# Antibody substitutions at the surface of UPF0178 protein OB0454

The surface this antibody Fv covers on OB0454, a UPF0178 protein from Oceanobacillus iheyensis, has three parts: a loop rich in lysine and arginine, a partly hydrophobic patch where strand meets helix, and a helix that starts acidic and continues with nonpolar and amide side chains.

Target: MKVYVDADACPVKDIIIKESGKQNIAVTLVTSLSHYSLHEHPSHVETIYVDTGADAADYRIMQLANKGDIIVTQDYGLASLALAKGCYVLHHKGFAYTNHNIDQLLQSRYLSAKERKSGKRTKGPKALTEEDRINFNQLFLQYITK

Starting design: VH: QVQLQESGPGLVKPSETLSLTCTVSGFLDEDDKYHWVRQAPGKGLEWLGVINLIGIIEYNTPFTSRLTISVDTSKNQFSLKLSSVTAADTAVYYCARQDSDESEHWGQGTLVTVSS VL: EIVLTQSPDFQSVTPKEKVTITCRASQSVEKLLHWYQQKPDQSPKLLIKHTSKLESGIPSRFSGSGSGTDFTLTINSLEAEDAATYYCQQSYLGRRTFGQGTKLEIK

Co-folded model of the target and the binder:
């Protein structure tokens, strides 16, 4: 079991790195060069930089991930593909993507994108709440400790 | 300042679908969570489910087969449908908004009676 | 499903006394345990979130403590307006449940 992170906008990398390290589980952070960082990571963590393009990280993650691996992403398209491959897929707000919820999630994303284009909403994602961080931590533990 | 108002039929026949709408003053924020809670007369509170605009939907386990929560952002509304109702579904139904700072705003509740 | 069991179900108390209500969860909910007050014919009102964080506008005589499975709501000098039913609620992993409630009456 390995962990792949769509890292460009992942606010829970600290949790993933900490908890995976305790279980000696390898983590691959996949990110664009626009998010380049000099931050050093523990030996169980590697970073892969991809070229520009909305789908470059998705393609790389799908190329690397196998059935039973864990993927952390906010991208519903990537989540759908990863679920079809038999991966476990987690959102940083503390929920798992499932075959039961993915269609509603995709529909909700369409409505949100349409609202932003109409100018009715001016906000992007907010910082995680305390509840969201705790729930992600506990959800991630459930998946890496069986 | 945020105000929520439940609306819908106060009487529903057994085996039919209970349908309620919650209207939120202002706009539906994609990072906020929108809850339905009910309370049978003389009984305790029962959480039904939650939705937000980024696609988190959770239902209380006993209701997963009968309950649908949905949102209409153009009307600043979120809705509840509960199918195949019985007298046990008679309750005051509350809607609530949980903000990103985790403060809460509740509607006044609306009584729905399931009776022939 | 996580079951929350409150104690006591009912308590008749004298003003100015200290009141303690407990909530036991069937499994750990970390600190994701909240307390609500409900007066007759009113909507529930959030008092305390995340075990011990007092909600804005709630009097300081209310406090919460605990962790994991065992939680306590304390009212340190009961006022007449505190006569109500009190509920604990957990929010662990996105699904919520309420305790059965504790009714407080004034003697």
């Amino acid at each position: 079991m390995k962990v792949y992170v769509d890292a460009d906008a992942c606010p829970v990398k600290d949790i993933i790195i900490k908890e995976s390290g305790k279980q000696n589980i390898a983590v691959t952070l996949v990110t664009s060069l626009s998010h380049y960082s000099l931050h050093e990571h523990p030996s169980h963590v590697e970073t892969i930089y991809v070229d520009t393009g909305a789908d470059a990280a998705d393609y790389r993650i799908m190329q690397l991930a196998n059935k039973g691996d864990i993927i952390v992403t906010q991208d519903y398209g990537l989540a759908s593909l990863a679920l079809a491959k038999g991966c476990y897929v987690l959102h940083h707000k503390g929920f798992a993507y499932t075959n039961h919820n993915i269609d509603q999630l995709l529909q909700s994303r369409y409505l949100s994108a349409k609202e932003r284009k109409s100018g009715k909403r001016t906000k992007g994602p907010k910082a995680l709440t305390e509840e969201d961080r705790i729930n992600f931590n506990q959800l991630f533990l459930q998946y890496i400790t069986k | 300042q945020v105000q929520l108002q439940e609306s819908g039929p106060g009487l529903v026949k057994p085996s039919e679908t209970l349908s309620l709408t919650c209207t939120v003053s202002g706009f539906l924020d994609e990072d906020d969570k929108y809850h339905w809670v009910r309370q049978a007369p003389g009984k305790g509170l029962e959480w039904l489910g939650v939705i937000n605009l980024i696609g988190i939907i959770e239902y209380n386990t006993p209701f997963t087969s009968r309950l649908t929560i949905s949102v209409d952002t153009s009307k600043n509304q979120f809705s509840l449908k509960l199918s195949s109702v019985t007298a046990a579904d008679t309750a005051v139904y509350y809607c609530a908004r949980q903000d990103s700072d985790e403060s809460e705003h509740w509607g006044q509740g609306t009584l729905v009676t399931v009776s022939s | 499903e996580i079951v929350l069991t409150q104690s006591p179900d009912f308590q008749s108390v004298t003003p100015k006394e200290k009141v303690t209500i407990t909530c036991r969860a069937s499994q750990s909910v970390e600190k994701l345990l909240h307390w609500y007050q409900q007066k007759p014919d009113q909507s529930p009102k959030l008092l305390i979130k995340h075990t011990s964080k007092l909600e804005s506008g709630i009097p300081s005589r209310f406090s919460g403590s605990g962790s994991g499975t065992d939680f306590t709501l304390t009212i340190n000098s009961l006022e007449a307006e505190d006569a109500a039913t009190y509920y604990c609620q957990q929010s662990y992993l996105g699904r919520r449940t309420f305790g059965q409630g504790t009714k407080l009456e004034i003697k």

HC and LC mark the binder's heavy and light chains, and residues without a chain label belong to the target. Numbering is sequential along each chain. Every gain, loss or tie below is a computational estimate, as is every structure; nothing is measured.

## Trial 1: HC L28Q and LC K53Y

In the starting design, HC L28 hydrogen-bonds to R121 through its backbone, and LC K53 forms a salt bridge with E130. This pair versus the start: far weaker predicted binding.

No reliable binding pose emerges, so there are no new contacts to inspect. Removing a positive charge beside the acidic helix may contribute, but either substitution could be responsible.

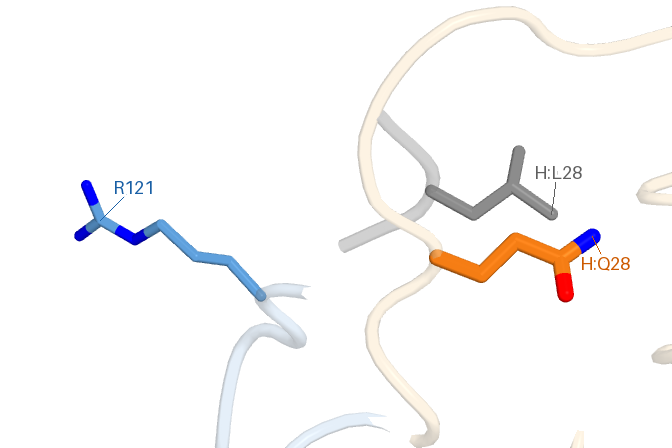
HC L28Q beside R121, with the old side chain gray, the new one orange and target residues blue, as in all the close-ups. These views use one predicted model apiece and draw its polar contacts as dashes; the discussion ignores those that don't recur across predictions.

## Trial 2: HC E30D and LC Y92L

HC E30 pairs with R116, while LC Y92 rests against Q138. In our computational screen, these substitutions are predicted to strengthen binding, and both are carried forward.

HC D30 has no stable partner, and LC L92 only grazes I134, N135 and Q138. LC H50 gains a hydrogen bond to E130, but other polar links disappear. The contacts don't explain the gain.

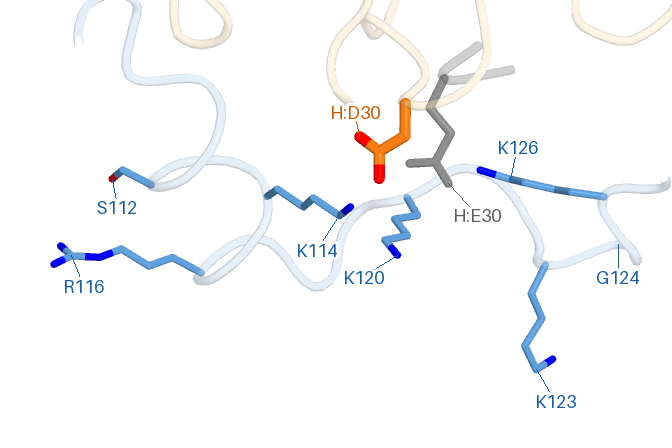
HC E30D with nearby S112, R116, K120 and K123.

## Trial 3: LC L92Y and LC R95S

LC L92 lightly brushes I134, N135 and Q138; LC R95 has no lasting target contact. Once the tyrosine and serine are in the sequence, affinity is expected to be lower.

LC Y92 returns to Q138 and LC S95 stays unengaged, while LC E30 loses its hold on I134 and Q138. The cost may be indirect, through rearranged LC loops.

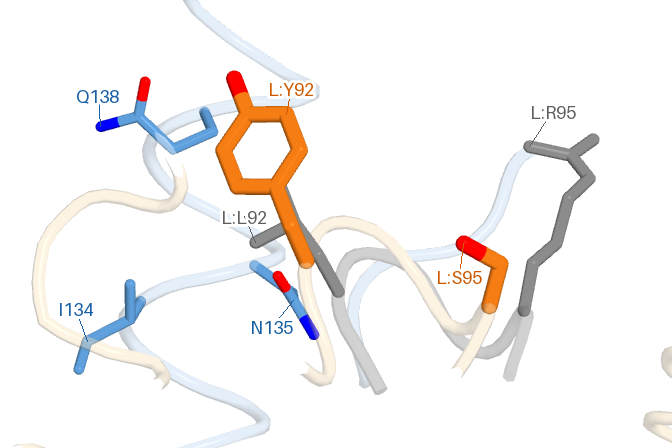
LC L92Y and LC R95S, shown with I134, N135 and Q138.

## Trial 4: HC D29E and LC L93H

HC D29 makes salt bridges with R121 and K126. LC L93 nestles against N135, Q138 and L139, with a backbone hydrogen bond to N135. A note on this pair: it greatly weakens predicted affinity.

HC E29 merely skims R121 and K123. LC H93 keeps the backbone bond and Q138 but no longer packs against N135 or L139. Lost charge pairing and lost hydrophobic packing are both plausible causes.

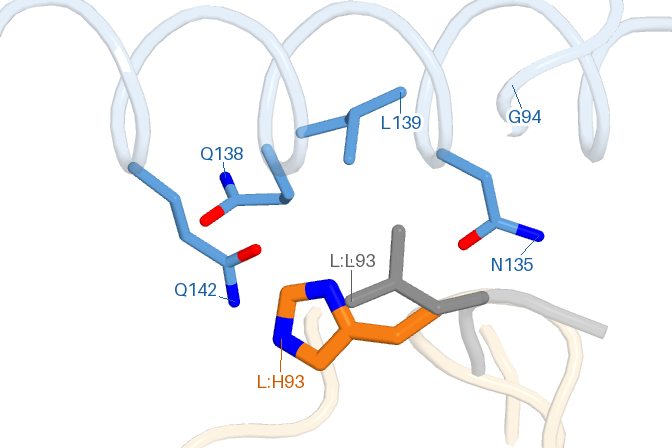
LC L93H among N135, Q138 and L139.

## Trial 5: HC L53G and HC I56V

HC L53 has no consistent partner, and HC I56 lies against F95. The computed call on shrinking both: no real difference, so neither is kept.

The pose shifts, with HC G53 faintly touching K93, F95 and L111 and HC V56 meeting N101 and L105. HC D29 trades K126 for R116, and such exchanges may cancel out.

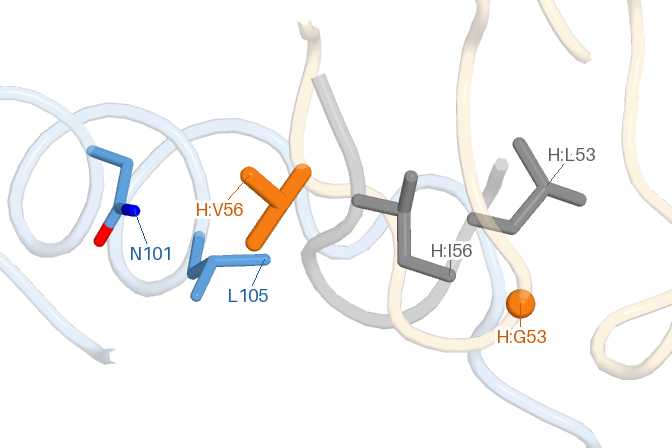
HC L53G and HC I56V near N101 and L105, with the old binder laid onto the new pose.

## Trial 6: HC E102Y and LC L93T

HC E102 sits against T129, close to the like-charged E131; LC L93 contacts N135, Q138 and L139. After these substitutions, modelled binding deteriorates sharply.

The complex has no dependable pose. Any relief of charge repulsion is apparently outweighed, perhaps by tyrosine's bulk or the loss of leucine's packing.

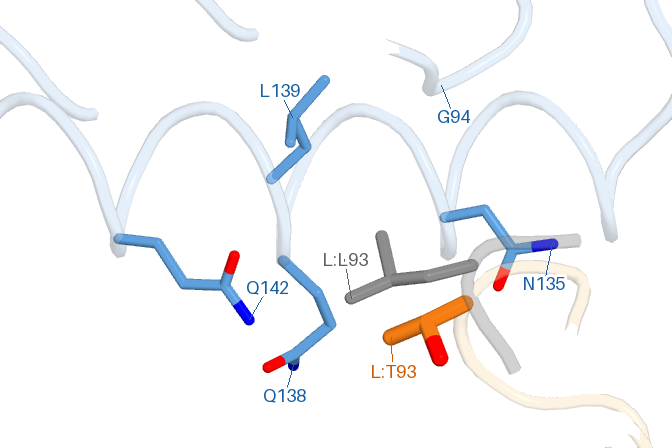
LC L93T, shown with N135, Q138 and L139.

## Trial 7: LC E30V and LC G94N

LC E30 touches I134 and hydrogen-bonds to Q138, while LC G94 just reaches N135. This pair versus the best design so far: stronger predicted binding. Both substitutions stay.

LC V30 keeps the I134 contact, and LC N94 lightly meets target residues K93, G94, E131 and N135. Valine plausibly suits nonpolar I134 and removes a negative charge near an acidic helix, though the asparagine may share the credit.

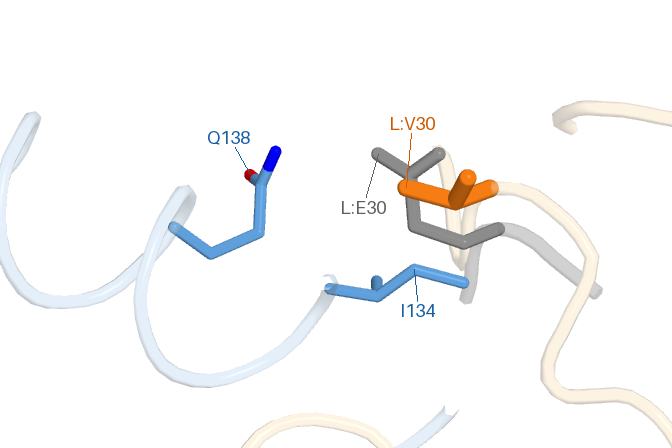
LC E30V next to I134 and Q138.

## Trial 8: HC L53G, HC I56V, HC I57T and HC S100T

HC I56 contacts F95, and HC I57 contacts N101 and Q104. HC L53 grazes Y76, L105 and S108, as HC S100 does K126 and T129. In our screen, the four substitutions are predicted to weaken binding.

HC V56 covers F95 and L105, and HC T100 hydrogen-bonds to K126. However, HC G53 is disengaged and HC T57 scarcely reaches Q104, so reduced packing along that helix may outweigh the additions.

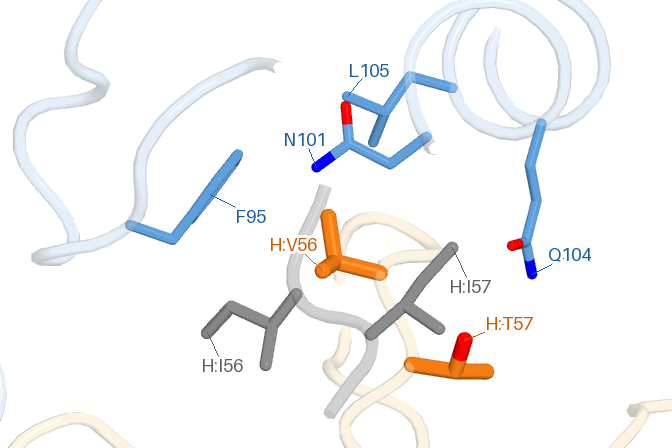
HC I56V and HC I57T with F95, N101, Q104 and L105.

## Trial 9: HC F27D and HC D31M

HC F27 leans on R121 and T122. HC D31 pairs with K93, lies against K126 and hydrogen-bonds to its backbone. With both substitutions in place, affinity is expected to be about unchanged, and neither is kept.

HC D27 still contacts R121, and HC M31 still contacts K126. New hydrogen bonds elsewhere, to R121, Y97 and S112, may offset the lost salt bridges.

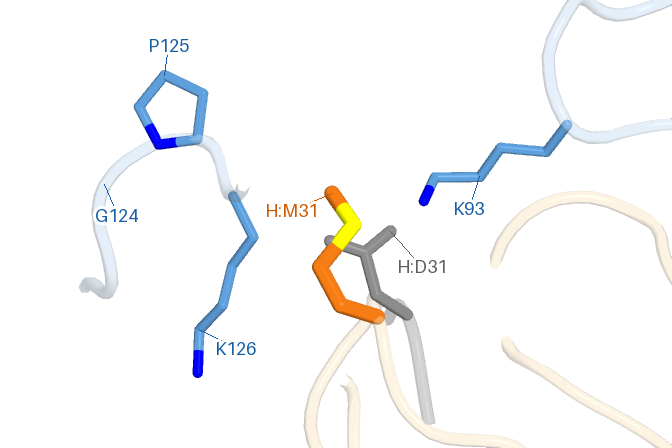
HC D31M near K93, P125 and K126.

## Trial 10: HC D31Q, HC G55F, HC I57L and LC L32V

HC D31 engages K93 and K126, and the HC G55 backbone bonds to N101. HC I57 touches N101 and Q104; LC L32 touches E131 and I134. A note on this set: it severely weakens computed affinity.

HC Q31 contacts G124 through K126 without the K93 salt bridge, and LC V32 keeps both partners. HC F55 spreads over Y76, H91, K93 and F95, but HC I54 and HC I56 lose F95, and HC L57 hardly meets Q104. The new ring may be displacing its neighbours.

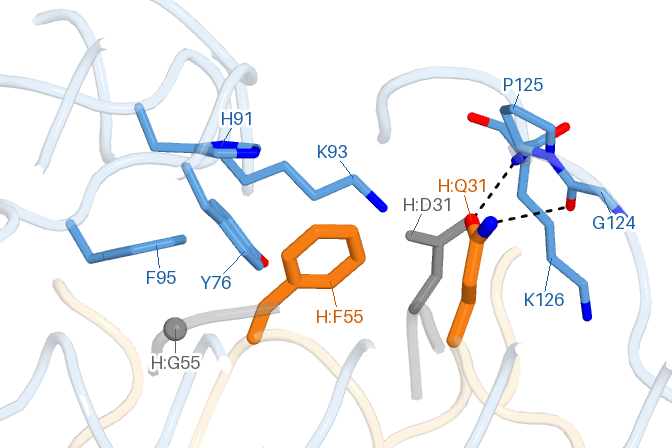
HC D31Q and HC G55F with Y76, H91, K93, F95 and K126.

## Trial 11: HC F27W and LC L93V

HC F27 rests on R121 and T122, and LC L93 on N135 and L139. After these substitutions, predicted binding deteriorates greatly.

The pose shifts, placing HC W27 against K117 and R121. LC V93 retains L139 and the backbone bond to N135 but loses its packing there. Both positions remain hydrophobic, which suggests that shape matters at one or both.

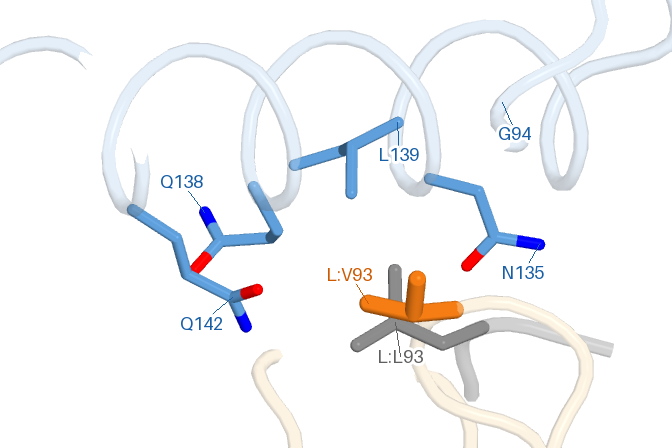
LC L93V beside N135 and L139.

## Trial 12: HC K33R and LC K31R

HC K33 bridges to E131 and D132; LC K31 pairs with E130 and touches I134. The computed call on two arginines: no real difference, and the lysines stay.

HC R33 keeps only the D132 bridge, while LC R31 keeps E130 and I134. Preserving the positive charges probably preserves most of the attraction.

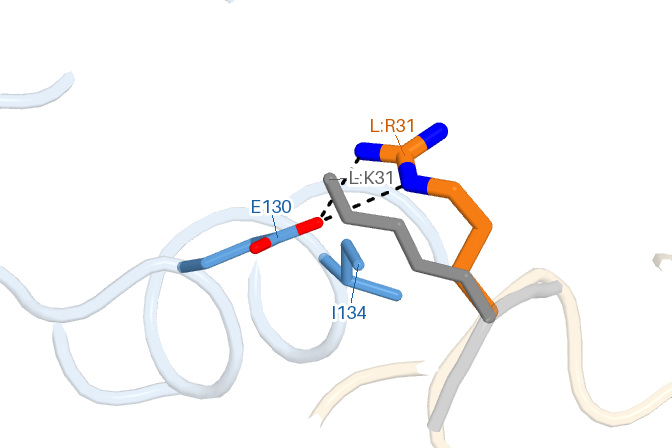
LC K31R with E130 and I134.

## Trial 13: HC N52F, HC I56V, HC S100T and HC D101S

HC N52 and HC D101 have no stable partners, HC I56 contacts F95, and HC S100 skims K126 and T129. This set versus the best design so far: slightly stronger predicted binding. All four are carried forward.

HC F52 and HC V56 both meet F95, the valine also reaches L105, and HC L53 settles onto K93 and F95. HC T100 only brushes T129, and HC S101 remains free. Fuller hydrophobic cover of F95 is a likely, though unisolated, reason.

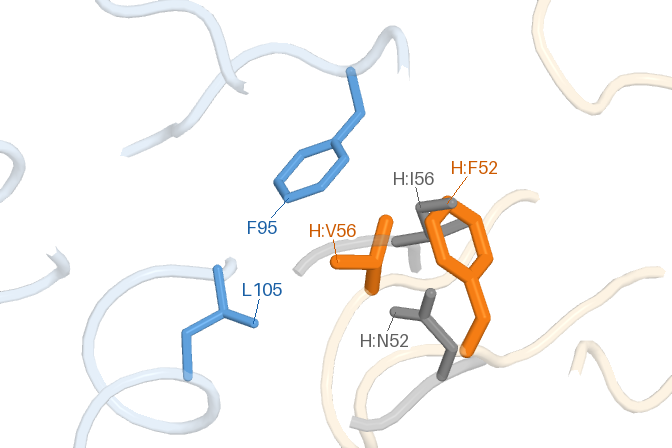
HC I56V and HC N52F around F95 and L105.

## Trial 14: HC I54S and LC H50N

HC I54 lies against S108 and bonds to Q104 through its backbone; LC H50 rests on E130 and E131. In our screen, this pair is predicted to weaken binding.

The binder repositions, with HC S54 hydrogen-bonding to H91 and LC N50 left at the fringe of the two glutamates. The smaller side chains probably give up useful packing.

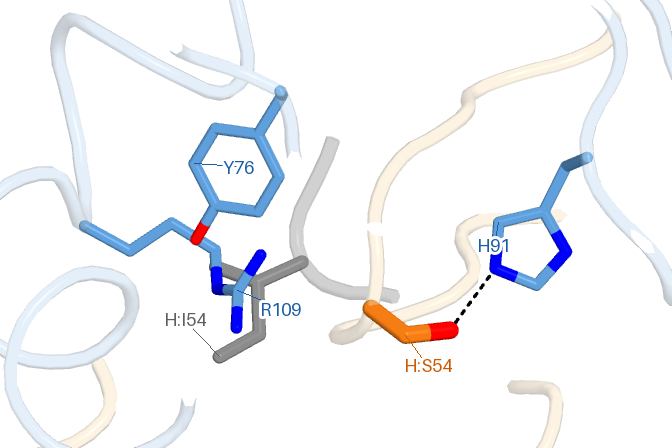
HC I54S with Y76, H91 and R109, the old binder overlaid on the new pose.

## Trial 15: HC L28E and LC L92Y

The HC L28 backbone bonds to R121, and LC L92 now sits against Q138. Once both substitutions are in, affinity is expected to stay about level, so neither is adopted.

In a shifted pose, HC E28 pairs with K120 and LC Y92 keeps Q138. HC F27 loses R121, so the basic region seems to exchange partners without net benefit.

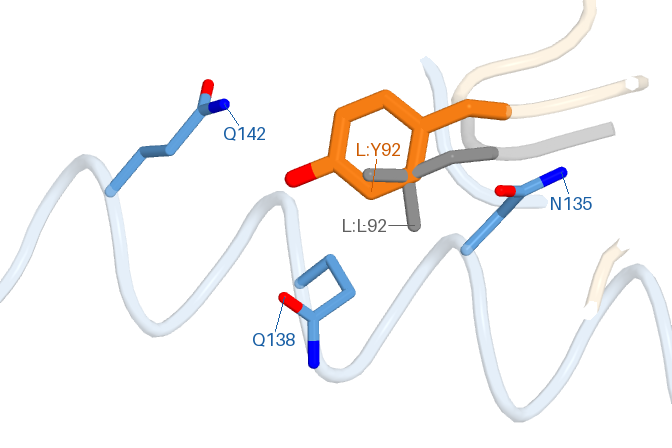
LC L92Y alongside N135, Q138 and Q142.

## Trial 16: LC K31Y and LC N94H

LC K31 pairs with E130 and touches I134; LC N94 grazes target residues K93, G94, E131 and N135. A note on this pair: it leaves predicted affinity much as is, and is not kept.

LC Y31 hydrogen-bonds to E130 and retains the packing, while LC H94 bonds to the target backbone at K93 and G94. These bonds may compensate for the missing salt bridge.

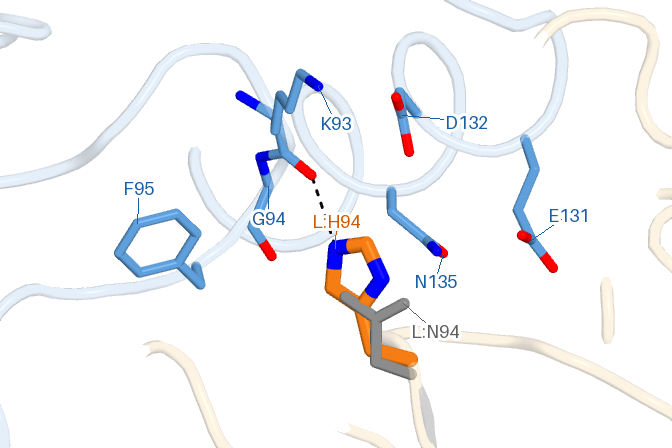
LC N94H with target residues K93, G94, E131 and N135.

## Trial 17: HC I54Q and LC L93S

HC I54 engages Q104 and S108, and LC L93 fits against N135 and L139. After these polar replacements, modelled binding deteriorates steeply.

The pose moves, and the HC Q54 backbone bonds to Y76 and H91. LC S93 retains only its backbone bond to N135. Lost nonpolar packing at either site could explain the drop.

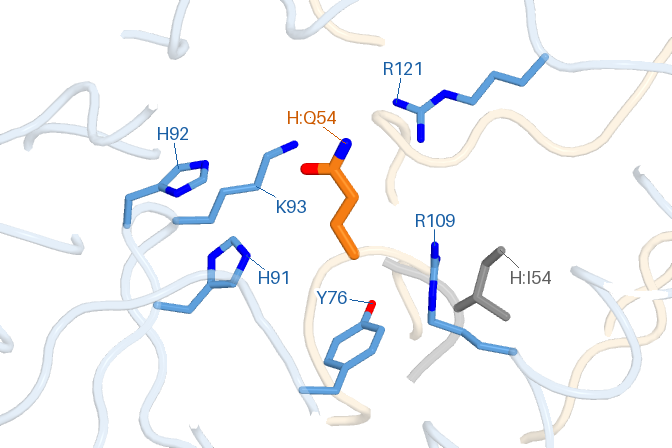
HC I54Q near Y76, H91 and K93, with the old binder superimposed on the new pose.

## Trial 18: HC L53G and LC R95K

HC L53 covers K93 and F95 and makes a backbone bond to S108; LC R95 has no regular partner. The computed call: essentially no difference, so the best design so far stands.

HC G53 just brushes S108, and LC K95 stays unengaged. HC I54 picks up both F95 and the S108 bond, apparently standing in for its neighbour.

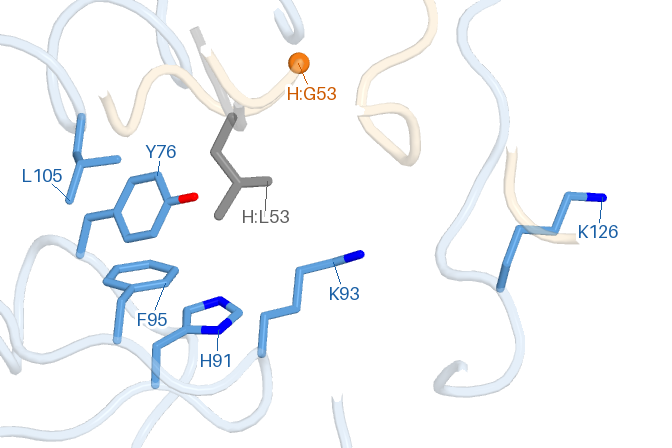
HC L53G with K93, F95 and L105.

## Trial 19: HC V56W and LC L93T

HC V56 contacts F95 and L105, and LC L93 contacts N135 and L139. This pair versus the best design so far: weaker predicted binding.

HC W56 adds N101 to those partners, but HC F52 loses F95. LC T93 keeps just the backbone bond to N135. Lost leucine packing is a likely cause, possibly alongside crowding at F95.

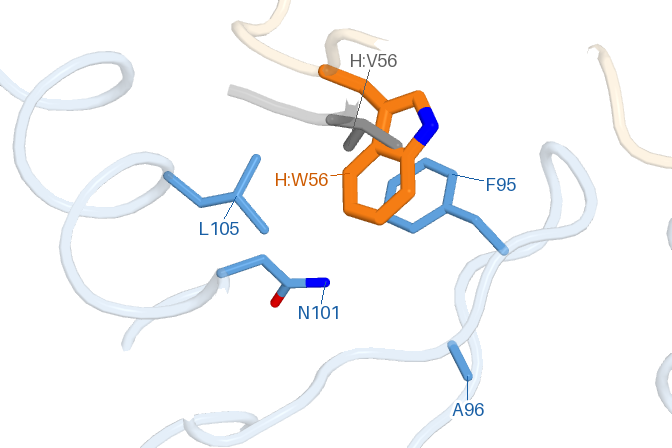
HC V56W against F95, N101 and L105.

## The resulting design and what the target wants

The overall best is the design from trial 13, predicted to bind far better than the start, with a confidently modelled interface. Its HC carries E30D, N52F, I56V, S100T and D101S, and its LC carries E30V, Y92L and G94N.

Final design: VH: QVQLQESGPGLVKPSETLSLTCTVSGFLDDDDKYHWVRQAPGKGLEWLGVIFLIGVIEYNTPFTSRLTISVDTSKNQFSLKLSSVTAADTAVYYCARQDTSESEHWGQGTLVTVSS VL: EIVLTQSPDFQSVTPKEKVTITCRASQSVVKLLHWYQQKPDQSPKLLIKHTSKLESGIPSRFSGSGSGTDFTLTINSLEAEDAATYYCQQSLLNRRTFGQGTKLEIK

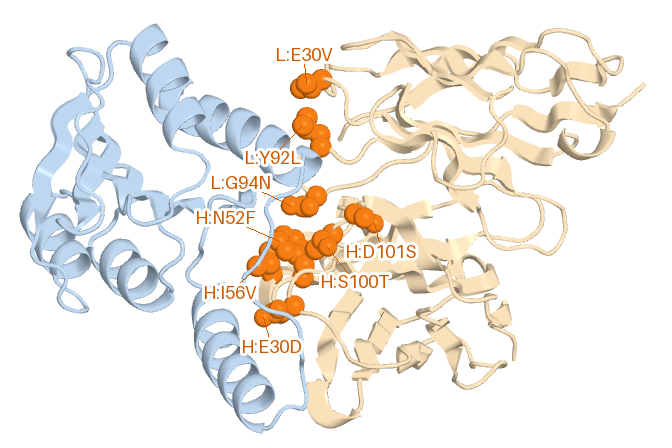
The whole final complex, with the target pale blue, the binder pale orange and side chains that differ from the start as orange spheres.

The predictions most consistently favor leucine at LC 93, packed against N135 and L139. Every design replacing it fares worse, even when the backbone hydrogen bond survives, although each also carries another substitution. Along the same helix, they favor nonpolar LC V30 and LC L32 at I134, with positive or hydrogen-bonding side chains at LC 31 and HC 33 facing E130 and D132.

Around F95, L105 and S108, they favor a hydrophobic cluster of HC F52, HC I54 and HC V56, with HC I57 retained and HC 53 more forgiving. Acidic HC D29 and HC D30 complement the basic loop at K123 and R121, where partners change readily and an extra salt bridge need not help.

The predictions argue against polar replacements at LC 93 or HC 54 and large rings at HC 55 or HC 56. Because the substitutions all come in groups, each of these preferences is an inference.